The target was an AMP-binding protein from Mangrovibacter phragmitis.

Target sequence: MRIIDSQEHDELTQIALFWTASWKYPQWIAVKDSNHEISYGEQRDWMLRIVQFLKDEGVHAGDRFAIEPPPGFGLIASILAVQFIDAAYVPLNRNAPVARNSLILNDSQPRMIINESGHSNFAGFQAKSLYQMLWYLLLRIHY

Starting minibinder sequence: ERFRSKRFDFRNKSVSVSEEGDNYVLRITRDGETEEFRQPKDIMDATYDDERDEVEFRSRRSGRSLRIGRDDDGRPVFRMRDASGSTLTLRS

Computed backbone of the complex, before any changes:
């Protein structure tokens, strides 16, 4: 008998459903905020670009990432990219006490923190900037 | 206009871009700590948009462009456009 964590099951289902919808309904609106709408096809393309960035940074299936960002299309695409490579994300709460986030990081031992600035308040954990990712994508030919 | 340097400050954060020798350099500062990322300038063009107070980098290699500016609250914002016109926005 196999027992699957309900959170892991939901994440696998989410990425599989997104992947299918992104090819079947590429023109449908997938993400919307006050200033911007992104279709399923567009979100897939941005997700795949982030996947390539993560792979170039040495990310592998089974790796864990802490995410500490404000919401936005880039964050959503990053979460999808982490799920797509069969890695796991660990959400940090910017408003939570440092001790709380430190416990989360020490328990999960993520390979890195993904946030906007690339600055880590937590000793022993490297952060990668989402801004740096866009800077990198200026040169990226594929995706 | 020819671009040399531009800085966007907001609270404890700063984003700056500059032409330094053979590179364009992105610097991201938070709480006094700075990370620095370099790109060769000969594969991209940088221009300053005086009307919007924004810097735009256009890559000859990828066909993508990146605009760095501010949102309505004055926070640094990055907007990338791919060759097809699709955009991705990252807010501070």
């Amino acid at each position: 008998m196999r027992i699957i964590d309900s959170q892991e099951h939901d994440e696998l289902t989410q990425i599989a459903l997104f992947w299918t919808a992104s090819w079947k309904y590429p023109q449908w609106i997938a993400v919307k905020d006050s200033n911007h709408e992104i279709s399923y096809g567009e979100q897939r393309d941005w997700m795949l670009r982030i996947v390539q960035f993560l792979k170039d940074e040495g990310v592998h299936a089974g790796d864990r990432f802490a995410i500490e960002p404000p919401p936005g299309f880039g964050l959503i695409a990053s979460i999808l990219a982490v799920q797509f490579i069969d890695a796991a994300y660990v959400p940090l709460n910017r408003n939570a006490p440092v001790a709380r986030n430190s416990l989360i990081l020490n328990d999960s031992q993520p390979r890195m923190i993904i946030n906007e600035s690339g600055h880590s308040n937590f000793a022993g954990f490297q952060a990668k900037s989402l801004y740096q990712m866009l800077w990198y994508l200026l040169l990226r030919i594929h995706y | 206009e020819r671009f040399r340097s531009k800085r966007f400050d907001f609270r404890n954060k700063s984003v700056s871009v500059s032409e330094e020798g053979d590179n364009y350099v992105l610097r991201i500062t938070r709480d006094g700590e700075t990370e620095e990322f370099r790109q060769p300038k000969d594969i991209m063009d940088a221009t300053y948009d005086d009307e919007r107070d924004e810097v735009e980098f256009r890559s000859r290699r990828s066909g993508r462009s990146l605009r760095i500016g501010r949102d309505d609250d004055g926070r640094p914002v990055f907007r990338m456009r791919d060759a097809s016109g699709s955009t991705l926005t990252l807010r501070s």

All structures, and all verdicts on whether a change helped or hurt binding, were computed rather than measured.

The first mutant changed the binder's Leu66 to Val and Phe78 to Val. On neighboring strands, Leu66 had rested against the target's helical residues Leu134, Trp135 and Leu138, and Phe78 against Tyr131 and Leu134. The pair ranked far lower than the starting design, which remained the baseline. No reliable complex was modelled, perhaps because two short valines could not reach this hydrophobic helix face.

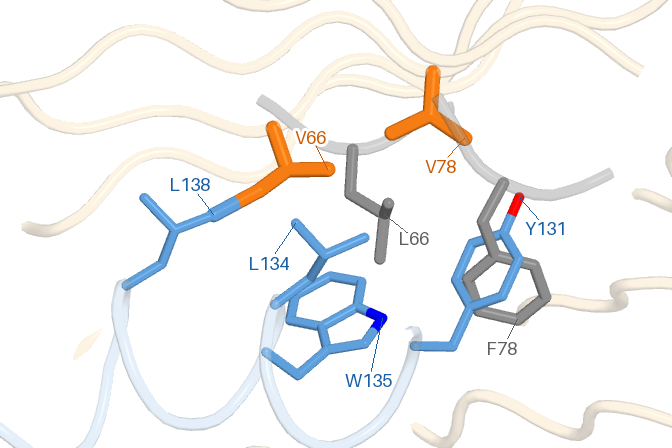
Leu66 to Val and Phe78 to Val near target Tyr131, Leu134, Trp135 and Leu138, with old side chains gray, new ones orange and target residues blue. Here and below, any dashes link polar atoms that lie close in one sampled model; only those that persist from model to model count as bonds in the text.

Binder Gln39, which hydrogen-bonded to the backbone of target Trp135 and touched Trp135 and Leu139, was changed to Glu. The calculation strongly disfavored this and gave no dependable binding mode. Glutamate has nearly the shape of glutamine but cannot donate a hydrogen bond, so it probably left an unsatisfied charge beside a backbone carbonyl.

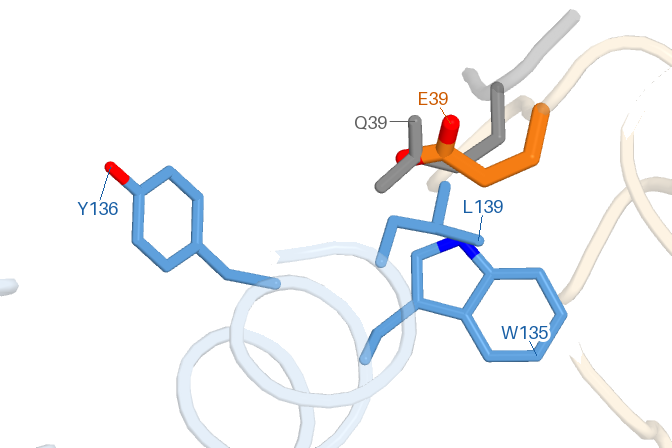
Gln39 to Glu beside target Trp135, Tyr136 and Leu139.

Phe78 to Leu was combined with Asp82 to Tyr. Phe78 had contacted target Tyr131 and Leu134, while Asp82 lay against target Trp46 and formed a salt bridge with Arg49. The replacements were predicted to be very damaging. With the binder's placement uncertain, losing the charge pair and losing the phenyl ring were both plausible causes.

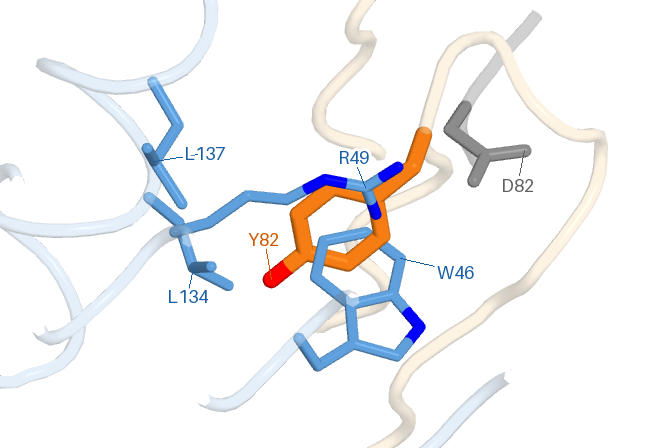
Asp82 to Tyr, laid onto the baseline pose, near target Trp46 and Arg49.

Another mutant joined Leu66 to Ile with Met80 to Lys. Both original residues touched target Leu134 and Leu138, and Met80 also reached Trp46 and Leu137. It ranked far below the baseline and had no convincing pose. Burying a lysine charge among these nonpolar groups was a likely cost, although the differently branched isoleucine may have contributed.

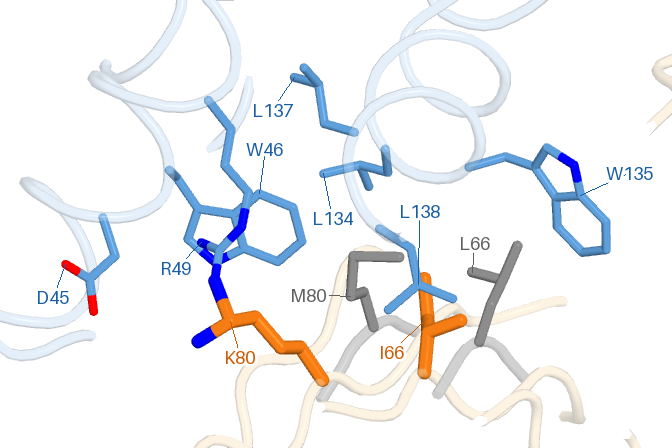
Met80 to Lys and Leu66 to Ile among target Trp46, Leu134, Trp135, Leu137 and Leu138.

Phe78 to Lys, made alone, exchanged the ring that lay on target Tyr131 and Leu134 for a flexible, charged chain. This was predicted to destabilize the complex greatly. No trustworthy structure emerged, but an amine would presumably give up its surrounding water here for little in return.

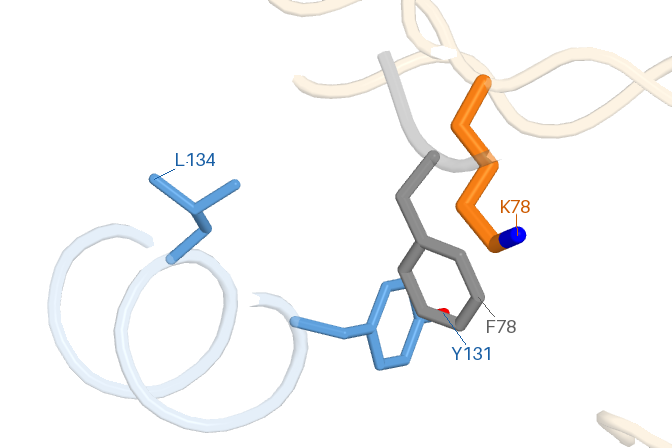
Phe78 to Lys next to target Tyr131 and Leu134.

The binder's Ser59 touched target Leu138 and hydrogen-bonded to its backbone. Changing Ser59 to Trp was heavily disfavored by the calculation, which could not place the binder with confidence. A serine so close to the target's main chain probably left no room for an indole, and the hydroxyl was lost as well.

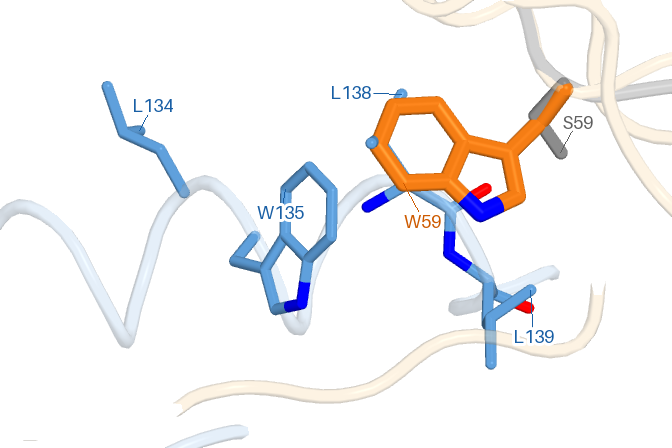
Ser59 to Trp, superimposed on the baseline pose, with target Leu134, Trp135, Leu138 and Leu139.

Val15 to Ile and Phe78 to Leu altered two binder residues that met target Tyr131, with Phe78 also touching Leu134. The mutant ranked lower, though by less than the earlier one containing Leu78. Its pose was unreliable, so contacts could not show whether Ile15 had softened the loss or Tyr82 had deepened the earlier one.

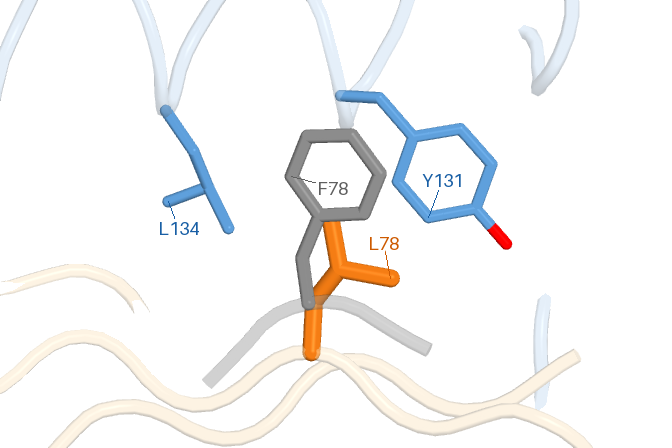
Phe78 to Leu facing target Tyr131 and Leu134.

Next came Ser62 to His with Leu66 to Asn. From a binder loop, Ser62 had hydrogen-bonded to the backbone of target Leu138, while Leu66 covered Leu134, Trp135 and Leu138. A large destabilization was predicted, with no settled arrangement of the chains. A polar amide likely suited the hydrophobic patch poorly, and histidine may have been too bulky to copy the serine's bond.

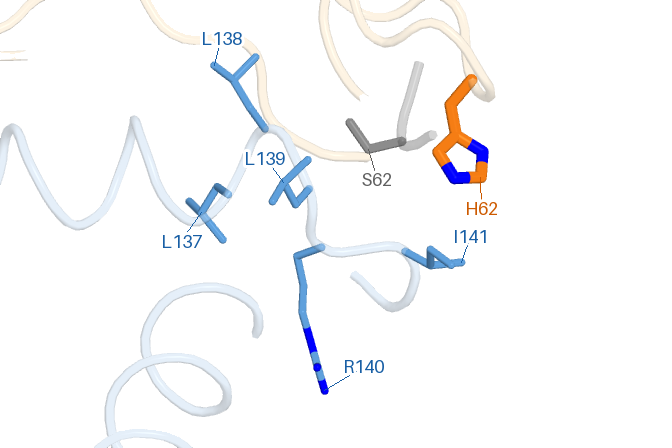
Ser62 to His, placed on the baseline pose, near target residues Leu137 through Ile141.

Leu66 to Phe was paired with Leu90 to Met. The two leucines shared target Leu134, and Leu90 also sat against Gly74, Leu130 and Tyr131. The pair ranked far lower, leaving the starting design as the baseline. No credible complex was obtained even though both replacements were hydrophobic, which suggested that shape mattered too.

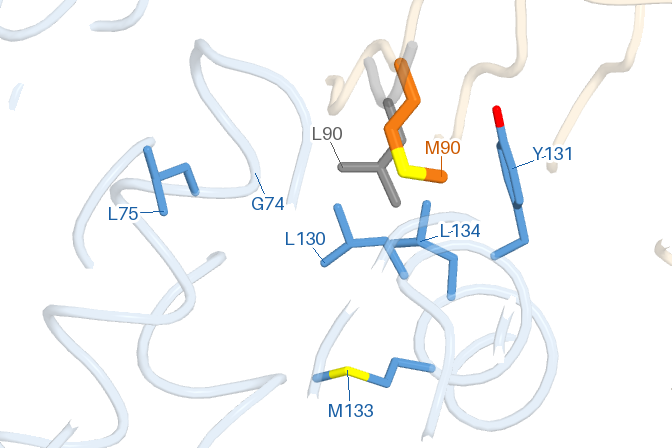
Leu90 to Met amid target Gly74, Leu130, Tyr131 and Leu134.

Phe37 to Tyr and Leu88 to Phe were then made together. Phe37 had touched target Gln132 and made a backbone hydrogen bond to Trp135, and Leu88 had contacted target Trp46, Phe73 and Gly74. The calculation favored this mutant, and it became the baseline. Tyr37 kept the old contacts and added a hydrogen bond to the backbone of target Ser117, while Phe88 lay against Trp46 and Leu134. Elsewhere, binder Val17 reached target Trp135 and binder Glu35 engaged Gly118 and His119, while binder Val15 and Arg30 let go of Tyr131 and Ser117, respectively. The gain could have come from the new hydroxyl, from a larger ring filling space between two target helices, or from both.

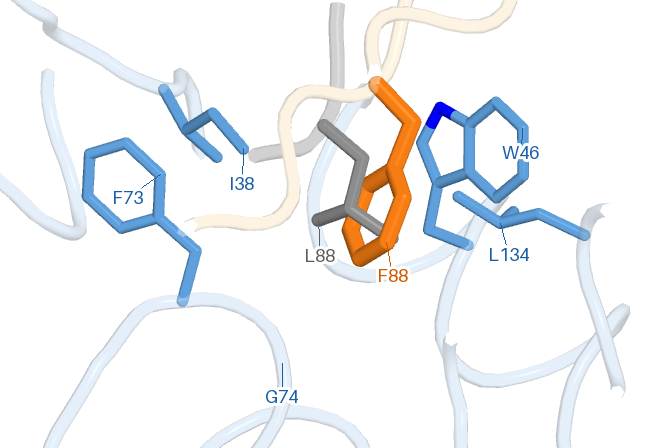
Leu88 to Phe with target Trp46, Phe73, Gly74 and Leu134.

On this baseline, Ser86 to His and Thr87 to Val changed a residue that only grazed target Trp46 and a neighbor whose backbone hydrogen-bonded to it. The combination was predicted to be highly damaging. His86 found a hydrogen bond to target Asp45, but Val87 made no lasting contact, and the bond from binder Tyr37 to target Ser117 disappeared. The strand may have shifted, giving up more than it gained.

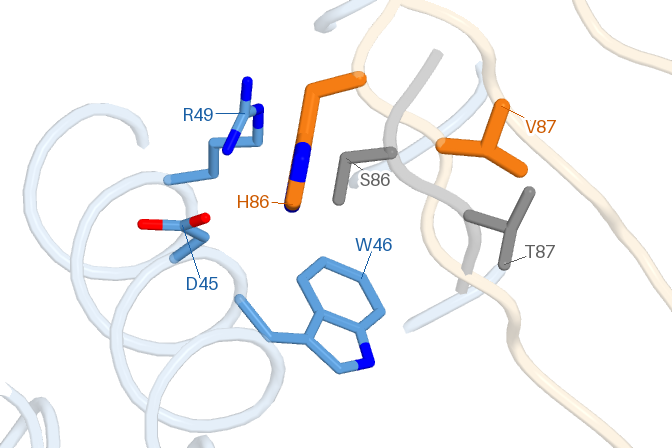
Ser86 to His and Thr87 to Val beside target Asp45, Trp46 and Arg49.

Tyr24 to Met and Leu66 to Tyr both involved binder side chains resting on target Trp135, with Leu66 also meeting Leu134 and Leu138. The mutant fell far down the ranking and lacked a well-defined pose. Removing one ring from beside the tryptophan while forcing another into the leucine's space may have spoiled the fit.

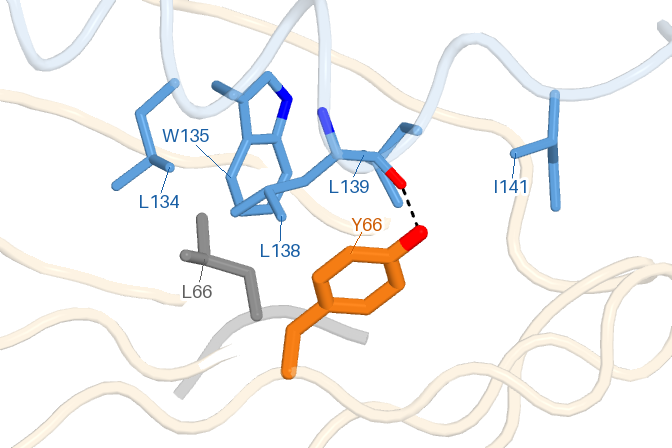
Leu66 to Tyr near target Leu134, Trp135 and Leu138.

Leu90 to Ala shortened a binder side chain that now touched target Leu130, Tyr131 and Leu134. The replacement was predicted to be advantageous and was carried forward. Ala90 still met Leu130 and Tyr131 but no longer reached Leu134. Binder Val15 regained target Tyr131 and binder Tyr37 hydrogen-bonded to Gln132, although the salt bridge between binder Lys13 and target Glu116 was lost. Positions 88 and 90 point to the same side of their strand, so a small residue may have let the sheet settle around the bulky Phe88. Alanine was not tested with the original Leu88.

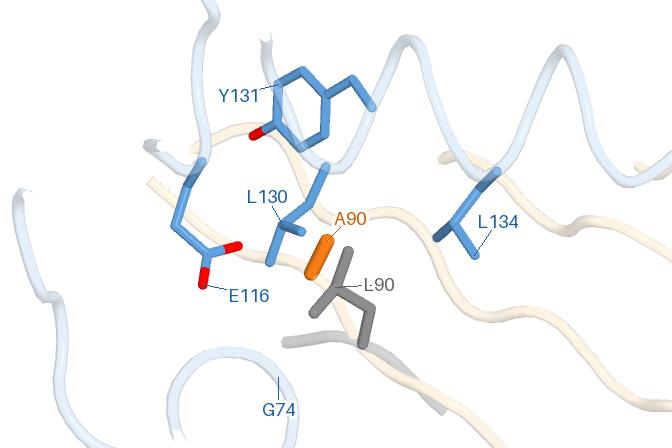
Leu90 to Ala alongside target Leu130, Tyr131 and Leu134.

At the binder's C terminus, Ser92, whose backbone hydrogen-bonded to target Tyr131, was changed to Pro. This ranked far below the new baseline. Pro92 touched Tyr131 without the hydrogen bond, binder Val15 and Val17 lost contact with Tyr131 and Trp135, respectively, and the backbone bond from binder Tyr37 to Trp135 vanished. Proline has no backbone NH and restricts the chain, which may have disturbed how the helix was seated.

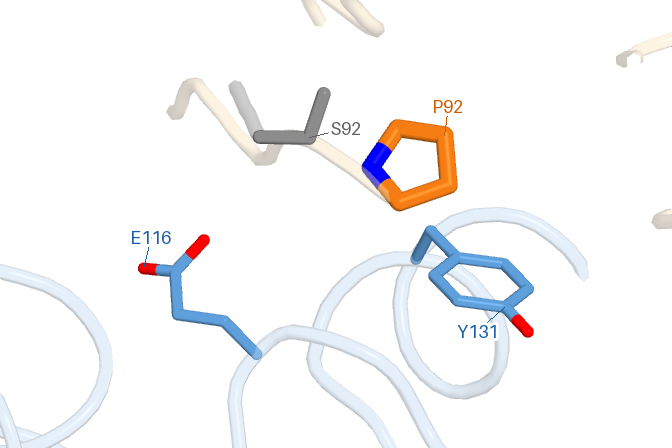
Ser92 to Pro, with the old binder laid onto the new pose, near target Glu116 and Tyr131.

Ile28 to Ser was tried with Gln39 to Val. Ile28 had leaned on target Tyr131, and Gln39 had bonded to the Trp135 backbone while touching Leu139. The pair was strongly disfavored, and the calculation offered no reliable pose. Serine likely covered the tyrosine poorly, and valine had no side-chain donor to stand in for the amide.

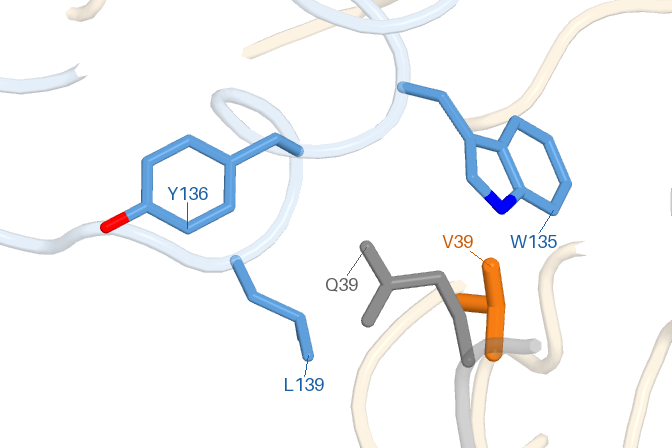
Gln39 to Val, overlaid on the baseline pose, with target Trp135, Tyr136 and Leu139.

Leu66 to Phe was then tested alone, at the site bounded by target Leu134, Trp135 and Leu138. It was predicted to destabilize the complex severely, and the binding mode became uncertain. A change at position 66 was thus sufficient for a large loss, probably because a broad, flat ring did not fit a space suited to leucine.

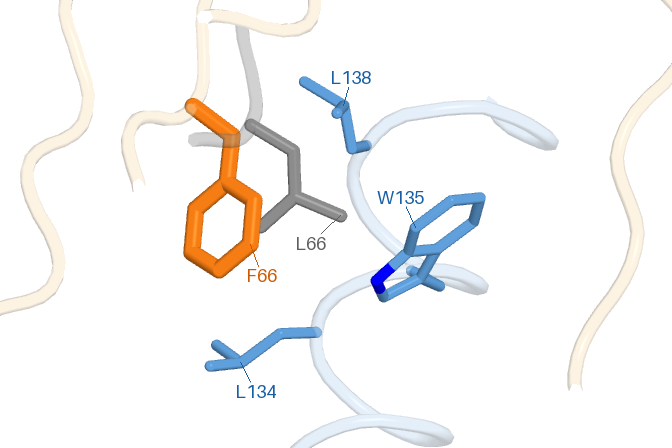
Leu66 to Phe against target Leu134, Trp135 and Leu138.

Arg38 to Val accompanied Ser92 to Trp. Arg38 had only brushed target Trp135, whereas Ser92 made its backbone bond to Tyr131. The mutant ranked much lower, with no dependable contacts to explain why. An indole might have crowded the region around Tyr131, but an effect of removing the arginine could not be excluded.

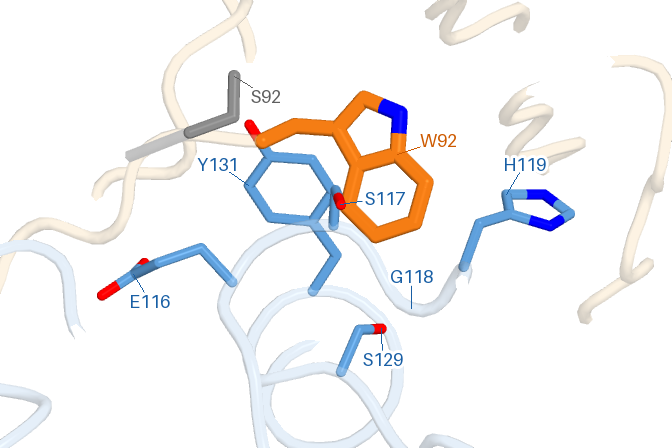
Ser92 to Trp, set on the baseline pose, near target Glu116, Ser117, Ser129 and Tyr131.

Phe78 to Tyr added a hydroxyl to a binder ring that, in this baseline, contacted target Tyr131. The addition was predicted to be very damaging and left no confident model. The hydroxyl may have been buried without room or a partner, consistent with the poor showing of lysine and of the mutants carrying smaller side chains here.

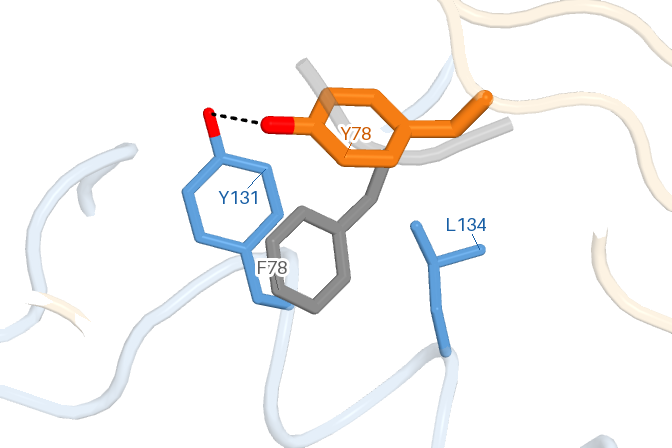
Phe78 to Tyr beside target Tyr131 and Leu134.

Tyr37 to Phe, a return to the starting residue, was combined with Gln39 to Asn. Tyr37 had touched and hydrogen-bonded to target Gln132 and Trp135, and Gln39 had bonded to the Trp135 backbone while contacting Trp135 and Leu139. The mutant ranked higher and became the baseline. Phe37 lost the hydrogen bond to Gln132 and the packing against Trp135, but kept its Gln132 contact and its backbone bond to Trp135. Asn39 reproduced the glutamine's interactions. The contacts therefore did not explain the gain, though a shorter amide might have held the same bond with less flexibility to lose.

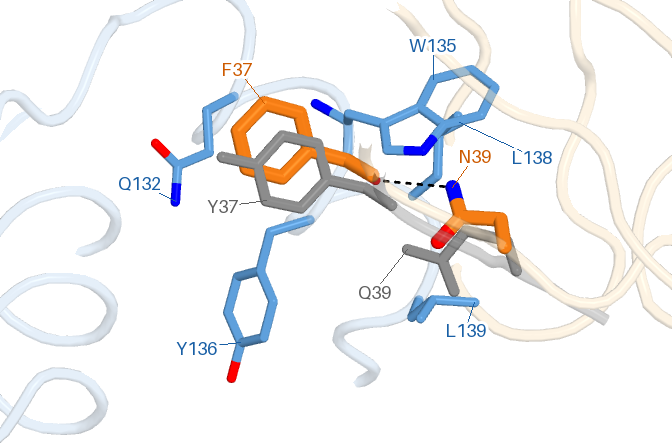
Gln39 to Asn and Tyr37 to Phe with target Gln132, Trp135 and Leu139.

That mutant was the best design overall, ranking far above the start with a confidently predicted interface. It retained Gln39 to Asn, Leu88 to Phe and Leu90 to Ala.

Final sequence: ERFRSKRFDFRNKSVSVSEEGDNYVLRITRDGETEEFRNPKDIMDATYDDERDEVEFRSRRSGRSLRIGRDDDGRPVFRMRDASGSTFTARS

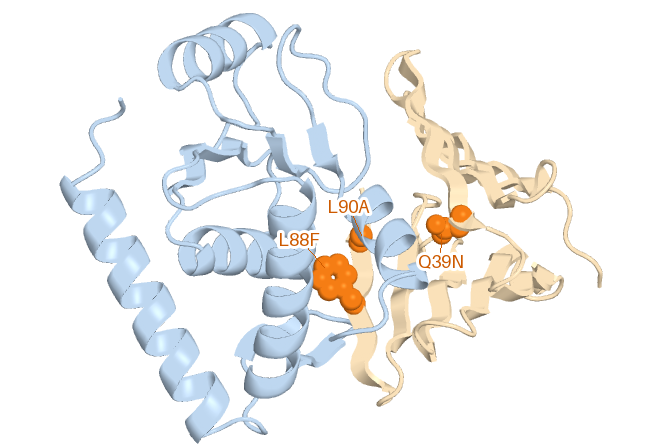
The whole final complex, with the target pale blue, the binder pale orange and the side chains that differ from the start as orange spheres.

For this target, the predictions favored a binder sheet with a closely fitted nonpolar face against the helix bearing Tyr131, Leu134, Trp135 and Leu138. Binder Leu66, Phe78 and Met80 formed its center, and every mutant that altered one of them ranked lower, although only Phe66, Lys78 and Tyr78 were tested alone. Leucine at 66 and phenylalanine at 78 were the best-supported choices. Toward target Trp46 and Leu130, the preferred combination was a large aromatic residue at binder position 88 with a small one at 90.

Around that center, the calculation favored compact, neutral hydrogen-bonding groups facing the target's backbone, namely an amide at binder position 39 and serine at 59 and, less certainly, at 62. The best design also kept binder Asp82 paired with target Arg49, and backbone bonds from binder Phe37 and Thr87 to target Trp135 and Trp46, respectively. The predictions argued against charge or added polarity in the hydrophobic center, rings at 66, an acid at 39, bulk at 59, and proline or possibly tryptophan at 92.